Scientist: The target is an HTH LytTR-type domain-containing protein from Eubacteriales: MRYTINQINKGEDELILYYKEKNPEVEAVLLFMDKRQRKLIGRKNDETIVFTPEEILYVEKVDNKTFVYTDDNEIQVDMSLYSIELFLDDESYFRCSKSMIINVNKVEKLKSMPSNRIDATLVSGEHIIISRTYASDFRKLLKGERE

The starting nanobody, numbered sequentially along its chain, is: QVQLQESGGGLVQAGGSLRLSCAASGRTPFFFYMGWYRQAPGKEREFVATISRSGRTDYADSVKGRFTISRDNAKNTVYLQMNSLKPEDTAVYYCAAPVNFEGLEGPPPPSEMEYWGQGTQVTVSS

Colleague: All structures and outcomes here come from computation, not from laboratory measurement.

Scientist: The first step makes R27A and F30E in the binder's CDR1. R27 forms a salt bridge with target E147, and F30 rests against target S92, V104, L141 and L142. What happens?

Colleague: Predicted affinity is far lower, and no reliable pose emerges. Losing the salt bridge or placing a charge on a largely nonpolar patch could each be responsible. The starting design remains the current lead.

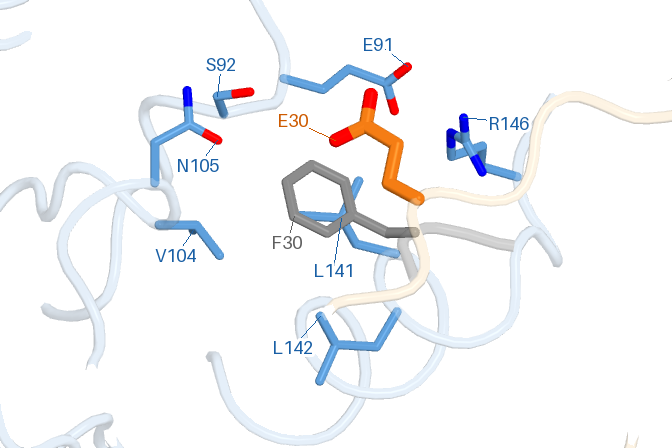
F30E laid onto the earlier pose near target V104, L141 and L142, with the old side chain gray, the new one orange and target residues blue. Throughout, dashed lines are the polar contacts of just the one model drawn; the text goes by what most predictions agree on, which may be fewer bonds.

Scientist: What about F32N alone? This CDR1 ring touches target V107.

Colleague: That variant is much less likely to bind, by the model, and cannot be placed with confidence. A small polar amide is probably a poor substitute for the ring's hydrophobic contact.

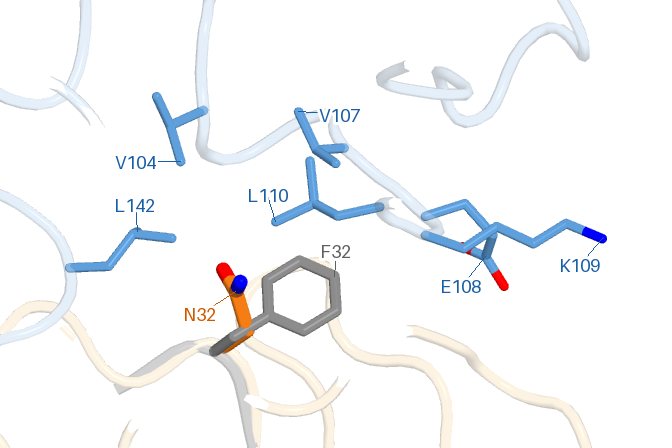
F32N laid onto the earlier pose, near target V107, L110 and L142.

Scientist: Next come S54A in CDR2 and F101V in CDR3. S54 hydrogen-bonds to target E108, while F101 lies against target L110 and L142.

Colleague: Together they are expected to enhance affinity greatly, and both enter the current lead. A54 meets target K106, while V101 only grazes the two leucines. Binder F30 gains a backbone hydrogen bond with target L141, and binder E102 reaches target I118, though binder R53 stops packing against target N105. Smaller side chains may let the loops settle better, but neither replacement can be credited alone.

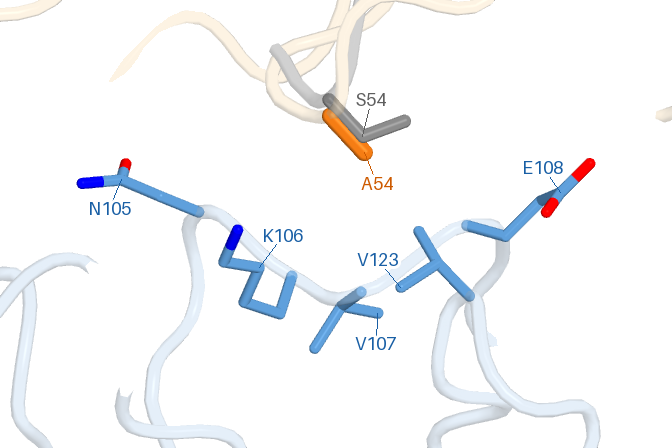
S54A beside target K106 and E108.

Scientist: Now take F30I with N100W. F30 covers target E91, S92, V104, L141 and L142, whereas N100 in CDR3 just brushes target K143.

Colleague: The pair is far inferior by the score. I30 touches only target L141 and L142, and W100 lies against target L110, I118 and L142. Binder E102 loses its salt bridge to target R139 and its contact with I118, and binder N73 loses a hydrogen bond to target N105. The bulky indole may displace CDR3, though this step cannot separate the two replacements.

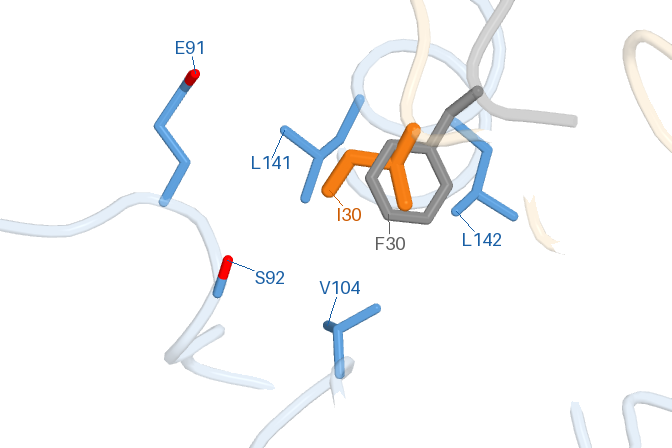
F30I beside target V104, L141 and L142.

Scientist: And N100W by itself, replacing that light touch on target K143?

Colleague: It is predicted to destabilize the complex strongly. W100 contacts target R139 and L142. Binder E102 again trades packing against target I118 for S112, and binder N73 again loses its bond to target N105. Tryptophan alone suffices for a large loss, perhaps because accommodating it disturbs other contacts.

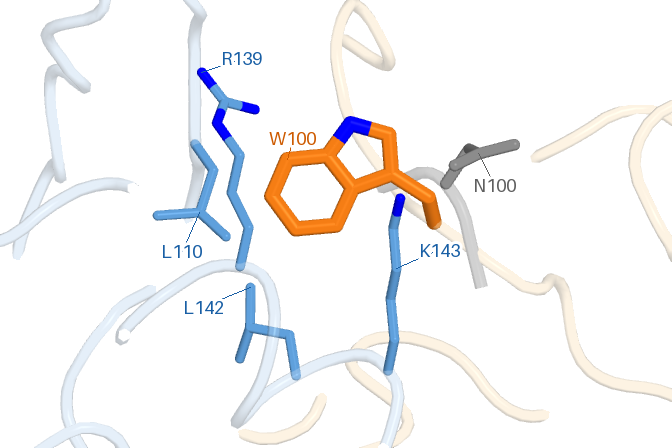
N100W near target R139, L142 and K143.

Scientist: Suppose F30I comes with F32Q. F30 occupies its patch around target L141, and F32 now touches target V107 and L110.

Colleague: Predicted affinity falls far below that of the current lead, with no dependable pose. The resemblance to F32N suggests that position 32 tolerates an amide poorly, although F30I could contribute.

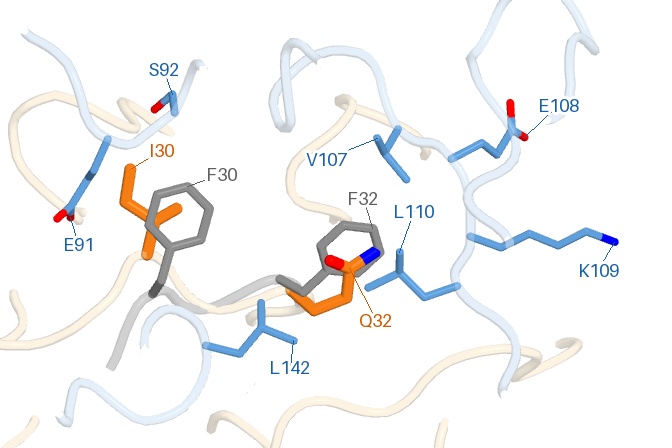
F30I and F32Q laid onto the earlier pose, near target S92, V107, L110 and L142.

Scientist: What does S52I do? This CDR2 serine has no consistent contact with the target.

Colleague: It is predicted to stabilize the complex, and joins S54A and F101V in the current lead. I52 sits against target E108, and binder R56 gains a hydrogen bond to that residue's backbone, while binder P29 leaves target K143. Even glutamate has a nonpolar stretch of side chain, which isoleucine may be covering.

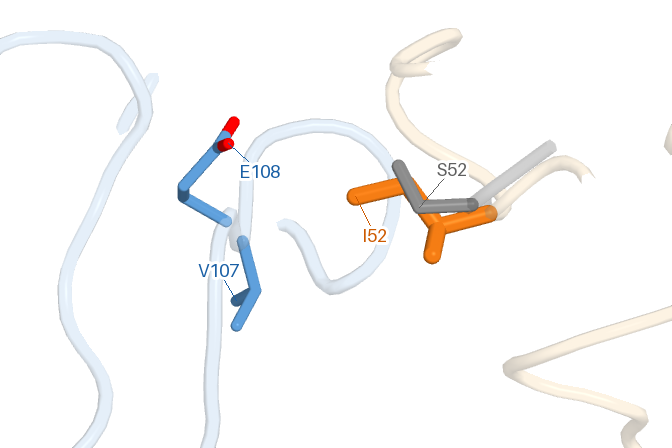
S52I beside target V107 and E108.

Scientist: Next door is R53L. The arginine hydrogen-bonds to target S92 and N105, and also leans on N105.

Colleague: This replacement is expected to reduce affinity. L53 touches target V104 but cannot make those hydrogen bonds. Binder F30 also loses target L142, while binder T28 picks up target G144. The new packing apparently does not repay the lost polar contacts.

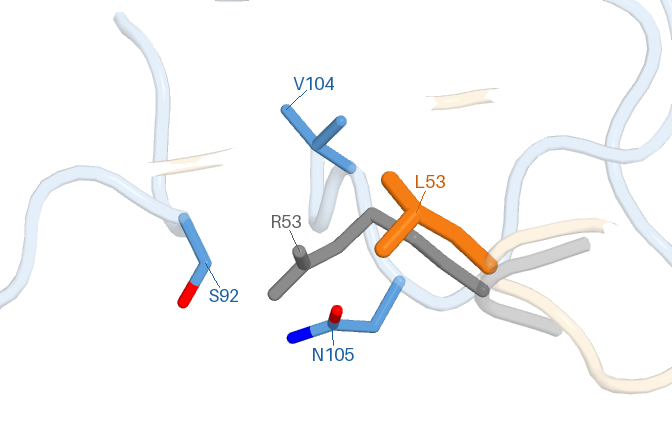
R53L near target S92, V104 and N105.

Scientist: How do F32W and V99I fare? F32 contacts target V107 and L110, and V99 in CDR3 contacts target K143.

Colleague: They are inferior to the current lead by the score. W32 keeps both contacts, adds target E108 and L142, and hydrogen-bonds to the V107 backbone. The I99 backbone bonds to target K143. However, binder F30 loses target L142, and binder E105 loses its salt bridge to target K109. Larger residues may gain local contacts at their neighbours' expense, though either replacement could be the cause.

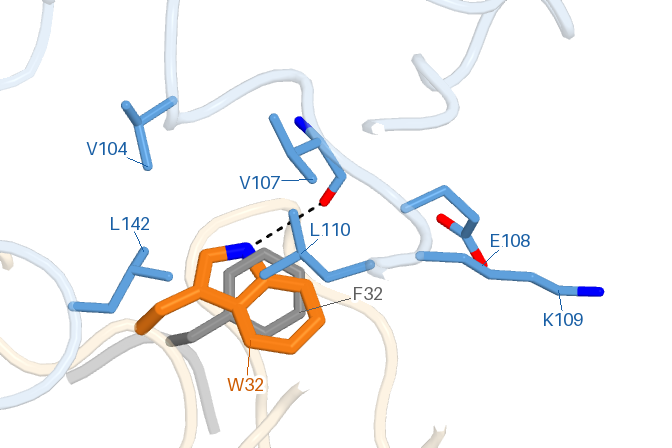
F32W among target V107, E108, L110 and L142.

Scientist: What if F32R replaces that same ring on target V107 and L110?

Colleague: By the model, binding becomes far less likely. The nanobody adopts a different pose, with R32 against target Y58, E126 and I128 and in a salt bridge with target E60. The charge probably suits the original nonpolar site poorly, and a salt bridge elsewhere need not mean improvement.

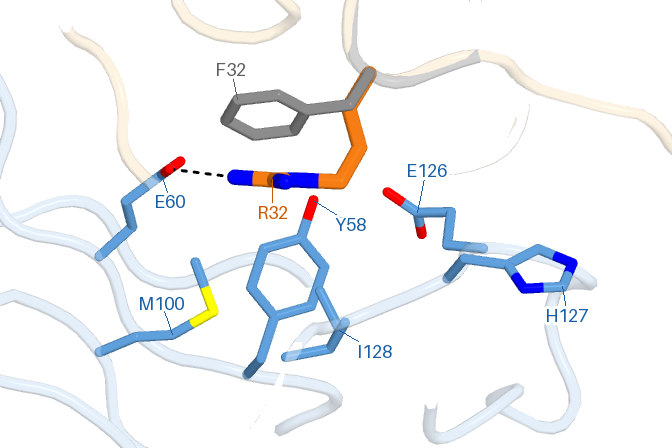
F32R near target Y58, E60, E126 and I128, with the old binder laid onto the new pose.

Scientist: Then there is E112S in the binder's CDR3, where the glutamate makes no lasting target contact.

Colleague: Predicted affinity is essentially unchanged, so the current lead stays. The serine does not engage the target either, which probably explains the indifference.

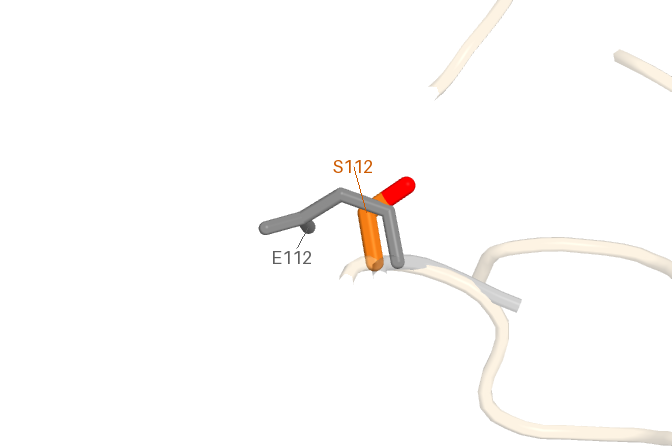
Binder E112S, with no target residue close enough to be drawn.

Scientist: Consider F30D with V99Q. F30 spans target E91, S92, V104, L141 and L142, and V99 rests on target K143.

Colleague: A large drop in affinity is expected. Q99 still touches K143. D30 packs only against target L141, with a backbone hydrogen bond to it, and sits near the negative charge of target E91. Repulsion and lost packing are plausible causes, but V99Q is not ruled out.

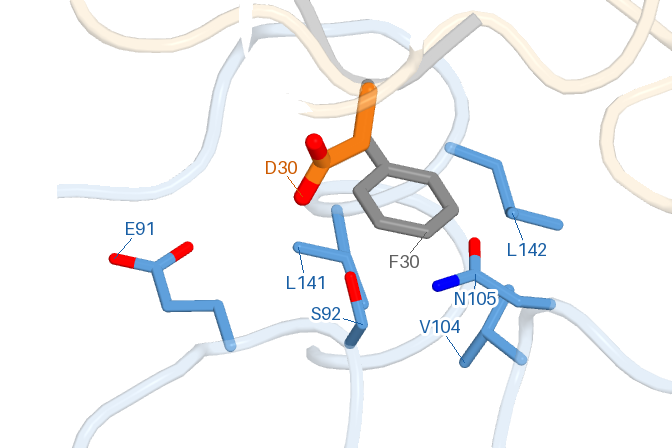
F30D near target E91, S92 and L141.

Scientist: Another step pairs F30L with R53Y. That changes the ring on the same patch, and the arginine bonded to target S92 and N105.

Colleague: The combination is predicted to destabilize the complex greatly. L30 keeps target S92, V104 and L141 but misses E91 and L142. Y53 lies against target S92, V104 and N105 without the arginine's hydrogen bonds. Their loss would fit the R53L result, although the leucine at 30 may share the blame.

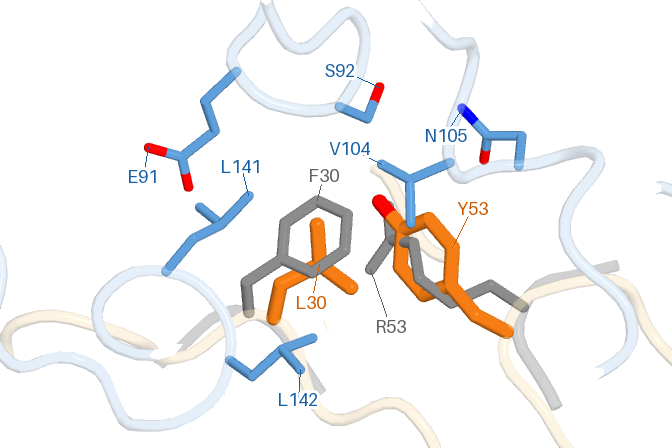
F30L and R53Y near target S92, V104, N105 and L141.

Scientist: What about F30R alone, on that patch of target E91, S92, V104, L141 and L142?

Colleague: Its predicted affinity is lower. R30 forms a salt bridge with target D90, hydrogen-bonds to target S92 and holds on to L141, but gives up the other packing. Binder R53 also loses its bond to target S92. The new polar contacts seem not to make up for these losses.

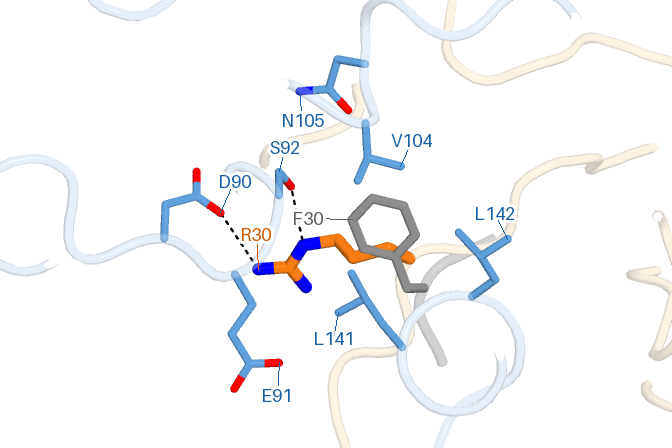
F30R near target D90, S92 and L141.

Scientist: And F30I alone, starting from those same phenylalanine contacts?

Colleague: It is about level by the score, and the current lead keeps F30. I30 touches target E91, S92 and L141, with a backbone hydrogen bond to L141. An uncharged, nonpolar side chain can apparently serve here without a ring, even without reaching target V104 or L142. This points to N100W and F32Q as the main liabilities in the earlier pairs, although those designs lack S52I.

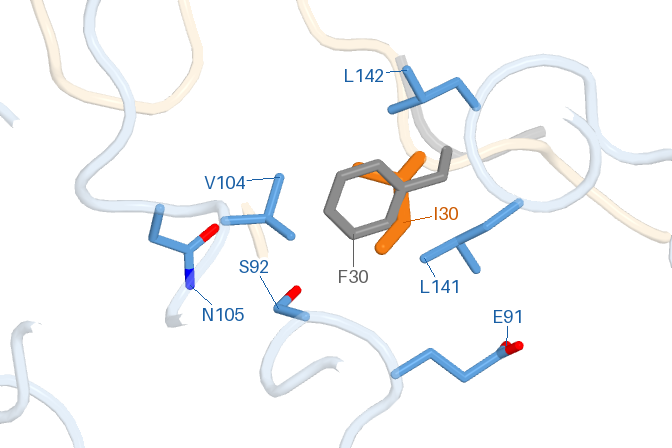
F30I beside target E91, S92 and L141.

Scientist: Which design is best overall?

Colleague: The one carrying S52I, S54A and F101V, whose predicted affinity is far higher than at the start: QVQLQESGGGLVQAGGSLRLSCAASGRTPFFFYMGWYRQAPGKEREFVATIIRAGRTDYADSVKGRFTISRDNAKNTVYLQMNSLKPEDTAVYYCAAPVNVEGLEGPPPPSEMEYWGQGTQVTVSS

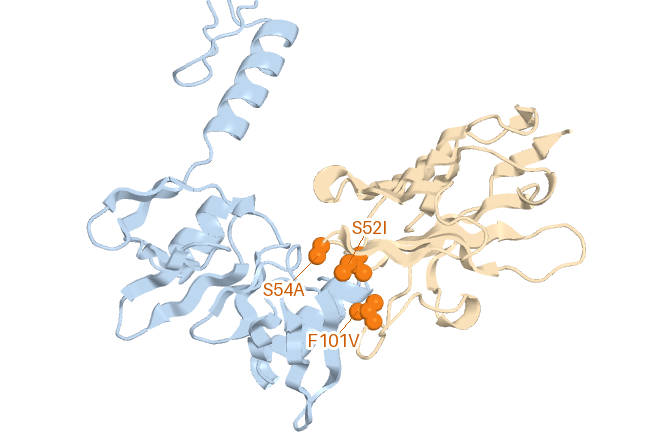
The final complex, with the target pale blue, the binder pale orange and side chains that differ from the start as orange spheres.

Scientist: So what does this target want from a binder?

Colleague: The predictions favor nonpolar side chains in CDR1: phenylalanine at 32 against target V107 and L110, and phenylalanine or isoleucine at 30 against target L141. In CDR2 they favor isoleucine at 52 against target E108, and arginine at 53 bonding to target S92 and N105. The smaller A54 and V101 are supported as a pair.

The modelled interface also has salt bridges from binder R56, E102 and E105 to target E108, R139 and K109, respectively, and a backbone bond from binder G103 to target L110, though no step varies those positions.

The predictions argue against charge at 30, polar or charged residues at 32, losing the hydrogen bonds at 53, and tryptophan at 100. They also disfavor enlarging 32 and 99 together, where new contacts come with the loss of existing ones.